Interviewer: The target is a nuclear transport factor 2 family protein from Lapidilactobacillus.

Target sequence: METLTEYFTLSDTACHDQASLQKLLTLFADEAIVTDNRGYVYRGREQVDQFFKNFFTENIKLKHIFEVYKQDNRVEVNWGVVGQKEKSRKIFALTGTDLATLDDRGKIINLRVTTNH

Starting antibody Fv, numbered sequentially along each chain: VH: QVHLVQSGSELKKPGASVKVSCKASGYTETVNQIKWVRQAPGQGLEWMGWIYTYTDEPAYAQGFTGRFVFSLDTSVDTAFLEISSLKTEDTGIYYCATQEFDPDDLFYNSLNGLDVWGRGTLVTVSS VL: QSVLTQPPSASGTPGQSVNISCSGSSSNIGLDSVYWYQQLPGTAPKLLIYRNNKRPSGVPDRFSGSKSDTSASLAISGLRSEDEADYYCATRGNEVFSELFGGGTKLTVL

Designer: Every structure and binding outcome here comes from computation rather than experiment.

Interviewer: The first step is H:Y52W + H:L106S. What do the original residues touch?

Designer: H:Tyr52 lies against target Asn54, Thr57 and Glu58, hydrogen bonding to the Asn54 backbone and Glu58. H:Leu106 meets Phe55, Phe92 and Leu94, with a backbone hydrogen bond to Asn59. Predicted affinity falls sharply, and no reliable pose emerges. Tryptophan lacks tyrosine's hydroxyl and serine cannot fill a hydrophobic patch, so either could be responsible.

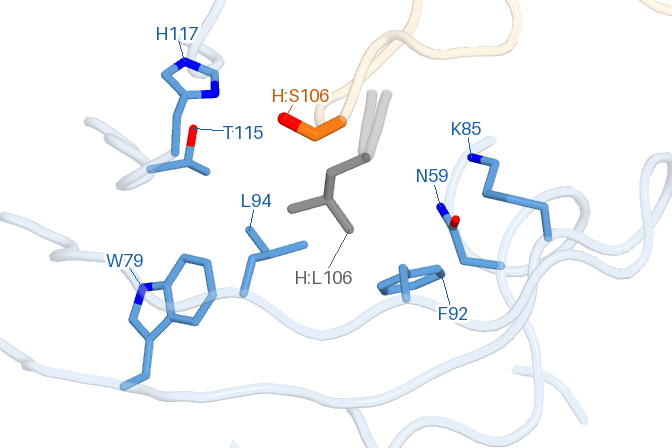
H:L106S overlaid on the parent pose near target Phe92 and Leu94, with the old side chain gray, the new one orange and target residues blue. These views use one predicted model apiece and draw its polar contacts as dashes; some don't hold up in repeat predictions, and the text doesn't count them.

Interviewer: What about H:Y108K + L:D32Q?

Designer: H:Tyr108 rests against target Glu58, and L:Asp32 forms a salt bridge with Arg43. The pair is strongly disfavored by the calculation, leaving the placement uncertain. Losing the ring, the negative charge or both may explain it.

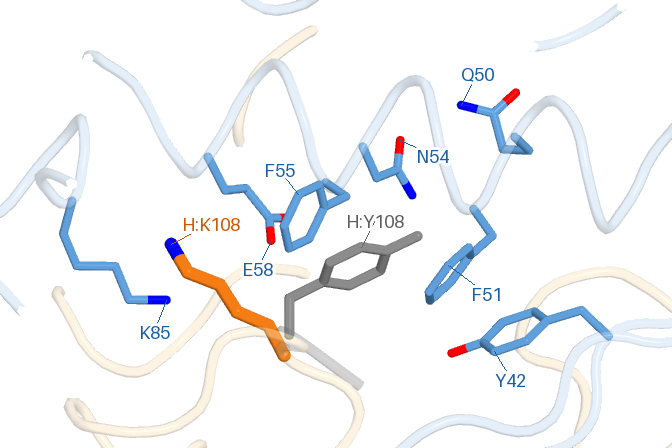
H:Y108K with target Phe55, Glu58 and Lys85.

Interviewer: And H:E29D?

Designer: H:Glu29 has no consistent target contact. Shortening it is predicted to strengthen binding, so this becomes the parent sequence. H:Asp29 touches target Ser88, while the backbone hydrogen bond from H:Val31 to Lys87 disappears. The shorter acid may sit better beside this lysine-bearing loop.

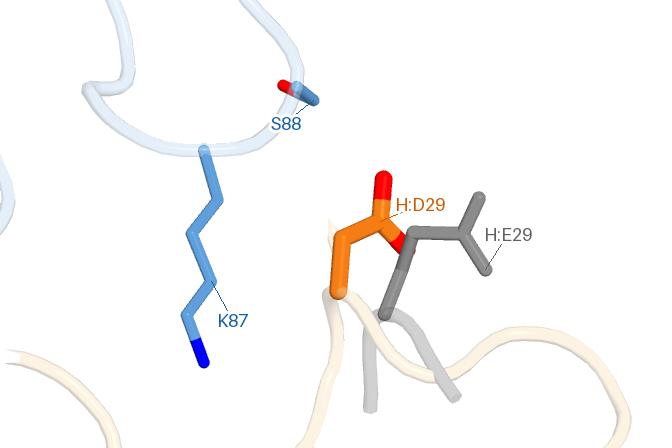
H:E29D beside target Lys87 and Ser88.

Interviewer: How does H:L111Y fare?

Designer: H:Leu111 nestles against target Arg38 and Tyr40. The variant is predicted to bind much worse, and the parent sequence stays. There is no dependable pose to inspect, but the ring may be too bulky here.

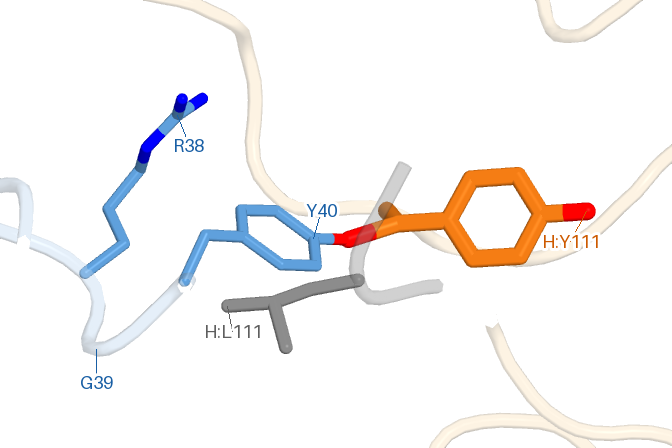
H:L111Y near target Arg38, Gly39 and Tyr40.

Interviewer: What happens with L:L31R?

Designer: L:Leu31 leans on target Arg43 and hydrogen bonds to it through the backbone. Predicted affinity rises, and the edit joins the parent sequence. L:Arg31 keeps both interactions despite bringing two positive charges together. Arginines can stack, and neighboring L:Asp32 may offset the repulsion, but the contacts do not clearly explain the gain.

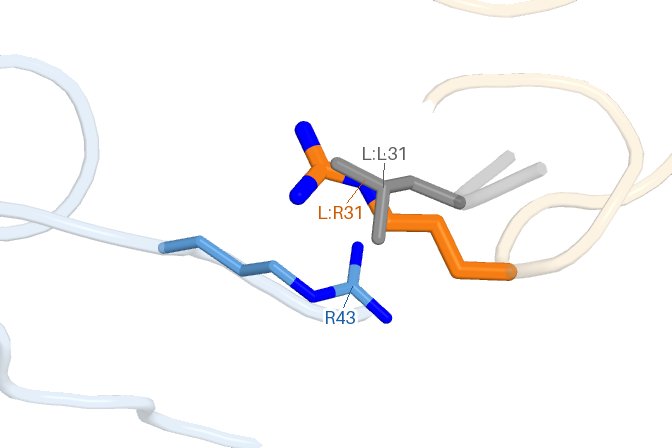
L:L31R beside target Arg43.

Interviewer: Next is H:Y52N.

Designer: H:Tyr52 still spans target Asn54, Thr57 and Glu58. Replacing it is predicted to be severely damaging. H:Asn52 manages only a hydrogen bond to Asn54, while H:Asn32 loses its bond to Glu58 and H:Tyr54 leaves Glu86. New contacts with Asn37, Gly39 and Tyr40 elsewhere do not compensate. The ring probably both covers this helix and steadies its neighbors.

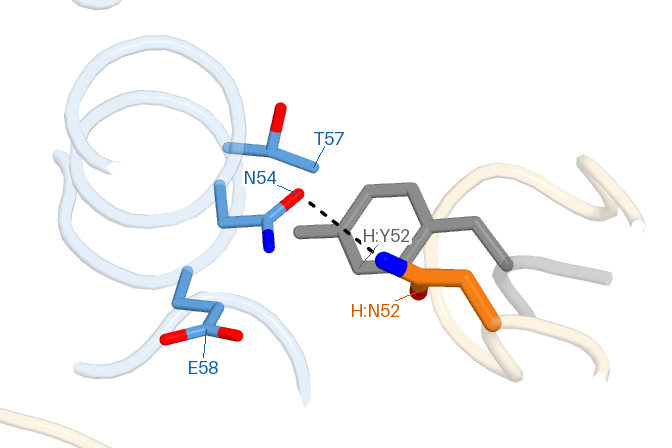
H:Y52N with target Asn54, Thr57 and Glu58.

Interviewer: What does H:P103Y do?

Designer: H:Pro103 only grazes target Lys85. The edit is predicted to weaken binding greatly. H:Tyr103 reaches Lys90 and H:Asp29 touches Ser88, but the pose shifts: H:Tyr52 leaves Thr57, H:Tyr54 leaves Glu86, and H:Asp105 loses its backbone hydrogen bond to Lys85. Proline may matter by shaping CDR-H3.

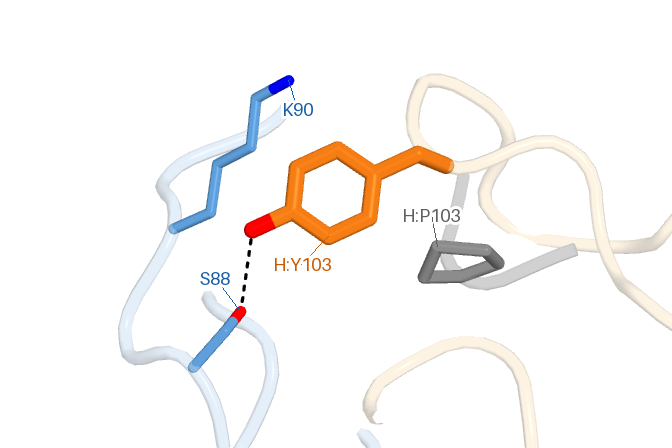
H:P103Y near target Ser88 and Lys90.

Interviewer: And H:Y54N?

Designer: H:Tyr54 contacts target Thr57, Glu58, Glu86 and Lys87. Predicted affinity falls steeply, with no trustworthy pose. Asparagine is probably too small to bridge the helix and the adjacent loop.

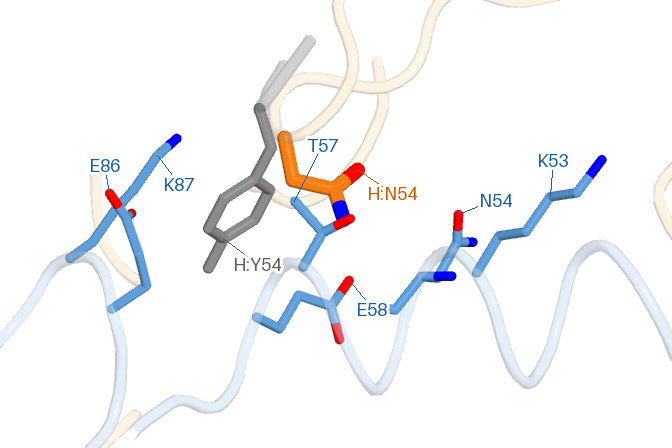
H:Y54N overlaid on the parent pose near target Thr57, Glu58, Glu86 and Lys87.

Interviewer: What about H:L111V?

Designer: The leucine sits against target Arg38 and Tyr40. Valine is disfavored by the calculation. It keeps Tyr40 but misses Arg38, even though L:Arg51 gains a hydrogen bond to that residue's backbone and H:Asp29 touches Ser88. Leucine's extra reach seems useful.

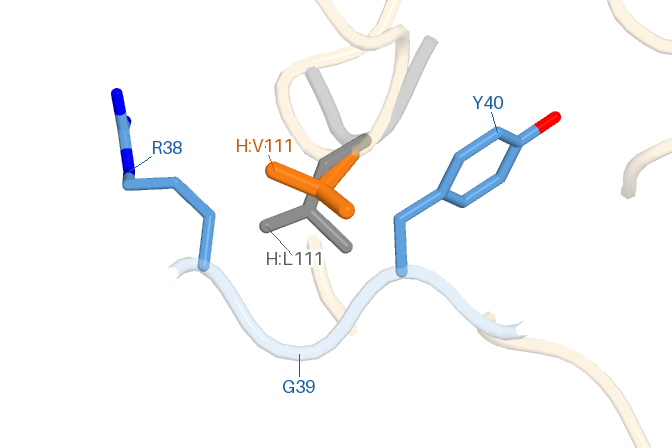
H:L111V with target Arg38, Gly39 and Tyr40.

Interviewer: How about H:P58T + L:N53D?

Designer: Neither H:Pro58 nor L:Asn53 touches the target consistently. Together the edits are predicted to be advantageous, and both enter the parent sequence. The new residues make no lasting contact either, but H:Glu57 gains a hydrogen bond to target Gln50. Removing proline might let CDR-H2 adjust, and added negative charge might suit the target's nearby basic residues. Neither edit can be credited alone.

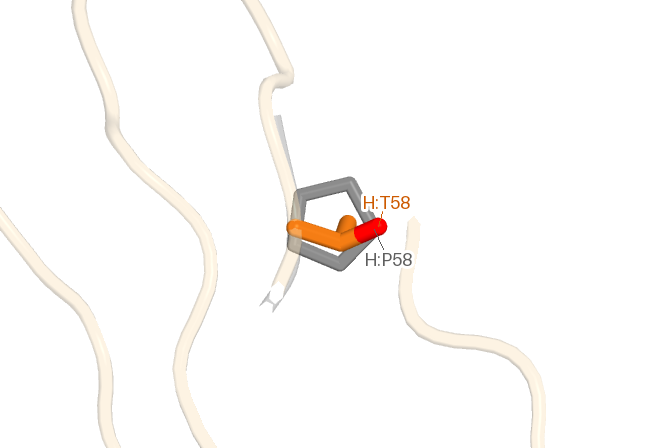
H:P58T, with no target residue close enough to draw.

Interviewer: Then comes H:T53Q.

Designer: H:Thr53 hydrogen bonds to target Lys87. This variant is predicted to bind worse. H:Gln53 merely brushes the lysine, which instead bonds to the H:Thr28 backbone. Threonine's short side chain probably positions its polar group better.

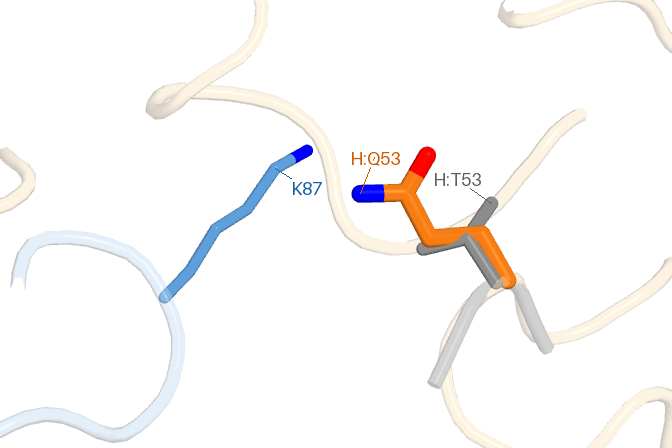
H:T53Q beside target Lys87.

Interviewer: What does H:L111Y do in the current parent sequence?

Designer: H:Leu111 still meets target Arg38 and Tyr40. The edit is predicted to weaken binding, though less drastically than before. H:Tyr111 retains only Tyr40, H:Phe107 loses Asp36 and Asn37, and H:Asp105 loses its backbone bond to Lys85. H:Asp29 gains contact with Lys85 and hydrogen bonds to Ser88, but the larger ring seems to unsettle CDR-H3.

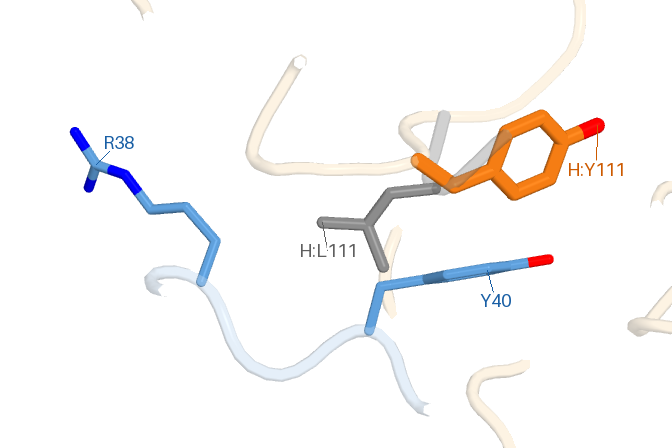
H:L111Y near target Arg38 and Tyr40.

Interviewer: And H:Y54N in this background?

Designer: The tyrosine still lies across target Thr57, Glu58, Glu86 and Lys87. Its replacement is again heavily disfavored by the calculation, with no reliable placement. The accumulated edits apparently cannot substitute for that broad contact.

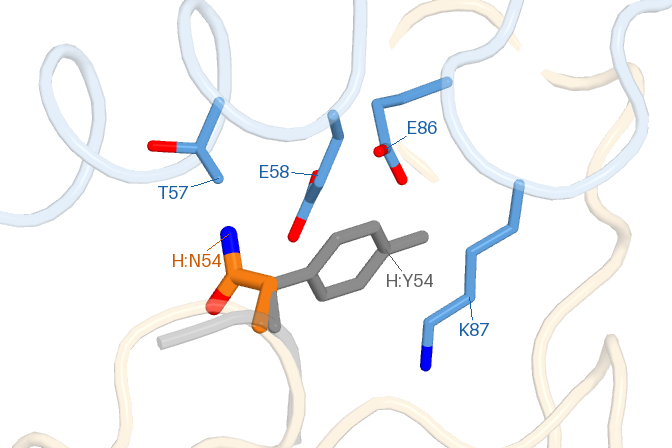
H:Y54N overlaid on the parent pose beside target Thr57, Glu58, Glu86 and Lys87.

Interviewer: What about H:Y108P + L:R92Q?

Designer: H:Tyr108 touches target Glu58 and Lys85. L:Arg92 lies on Tyr40, near positively charged Arg43, and hydrogen bonds to Gln47 and the Val41 backbone. Predicted affinity falls. H:Pro108 only skims Arg38, Glu58 and Lys85, while L:Gln92 keeps Tyr40 and Val41 but loses Gln47. H:Asn109 also lets go of Asp36 and Tyr40. These losses seem to outweigh the relieved repulsion and new light-chain hydrogen bonds to Arg38 and Tyr40, though the edits' shares are unknown.

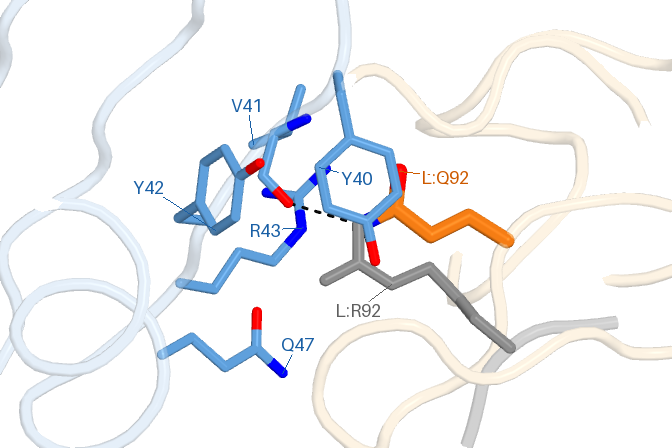
L:R92Q with target Tyr40, Val41, Arg43 and Gln47.

Interviewer: And H:Y52S + L:D32Y?

Designer: H:Tyr52 covers target Asn54, Thr57 and Glu58, and L:Asp32 pairs with Arg43. The combination is predicted to be highly damaging, and no credible pose results. Serine's small size echoes the asparagine variant, but removing the salt bridge may contribute too.

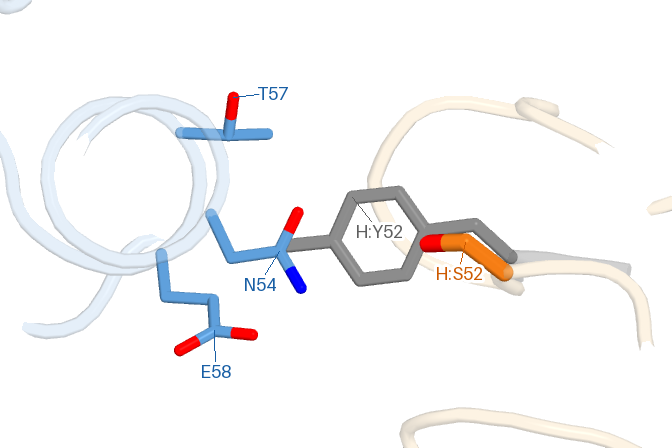
H:Y52S overlaid on the parent pose near target Asn54, Thr57 and Glu58.

Interviewer: Which design comes out best overall?

Designer: The one carrying H:E29D + H:P58T + L:L31R + L:N53D. It has a confidently modelled interface and is predicted to bind far better than the start.

Final sequence: VH: QVHLVQSGSELKKPGASVKVSCKASGYTDTVNQIKWVRQAPGQGLEWMGWIYTYTDETAYAQGFTGRFVFSLDTSVDTAFLEISSLKTEDTGIYYCATQEFDPDDLFYNSLNGLDVWGRGTLVTVSS VL: QSVLTQPPSASGTPGQSVNISCSGSSSNIGRDSVYWYQQLPGTAPKLLIYRNDKRPSGVPDRFSGSKSDTSASLAISGLRSEDEADYYCATRGNEVFSELFGGGTKLTVL

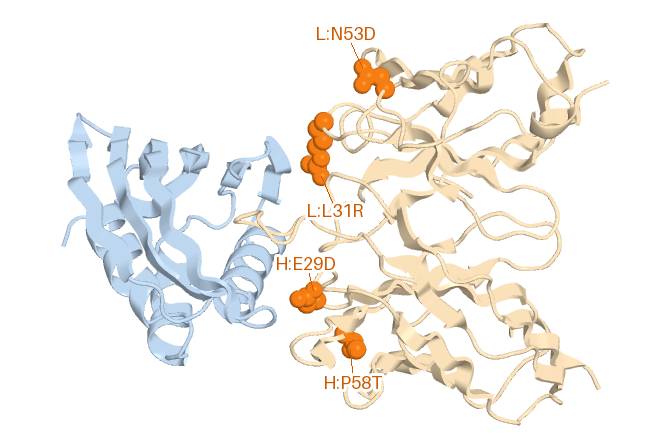
The final complex, with the target pale blue, the binder pale orange and changed side chains as orange spheres.

Interviewer: What does this target want from a binder?

Designer: The predictions favor tyrosines at H:52 and H:54 against the target surface around Glu58, a short hydrogen-bonding threonine at H:53 for Lys87, proline at H:103, and leucine at H:111 against Arg38 and Tyr40. Each of these positions has single-edit evidence.

The modelled interface also places hydrophobic H:Leu106 and H:Phe107 against the patch around target Phe55, H:Tyr108 against Glu58 and Lys85, and L:Arg92 on Tyr40. Acids meet the basic residues: H:Glu57 with Lys53, H:Asp104 with Lys90, H:Asp105 with Arg38, and L:Asp32 with Arg43. None of these binder residues is changed alone, so their individual importance is less certain.

The predicted gains lie at the margins: aspartate at H:29, arginine at L:31, and H:Thr58 together with L:Asp53. The calculations argue against shrinking the CDR-H2 tyrosines, making H:111 larger or smaller, or gaining a new contact at the cost of disturbing CDR-H3.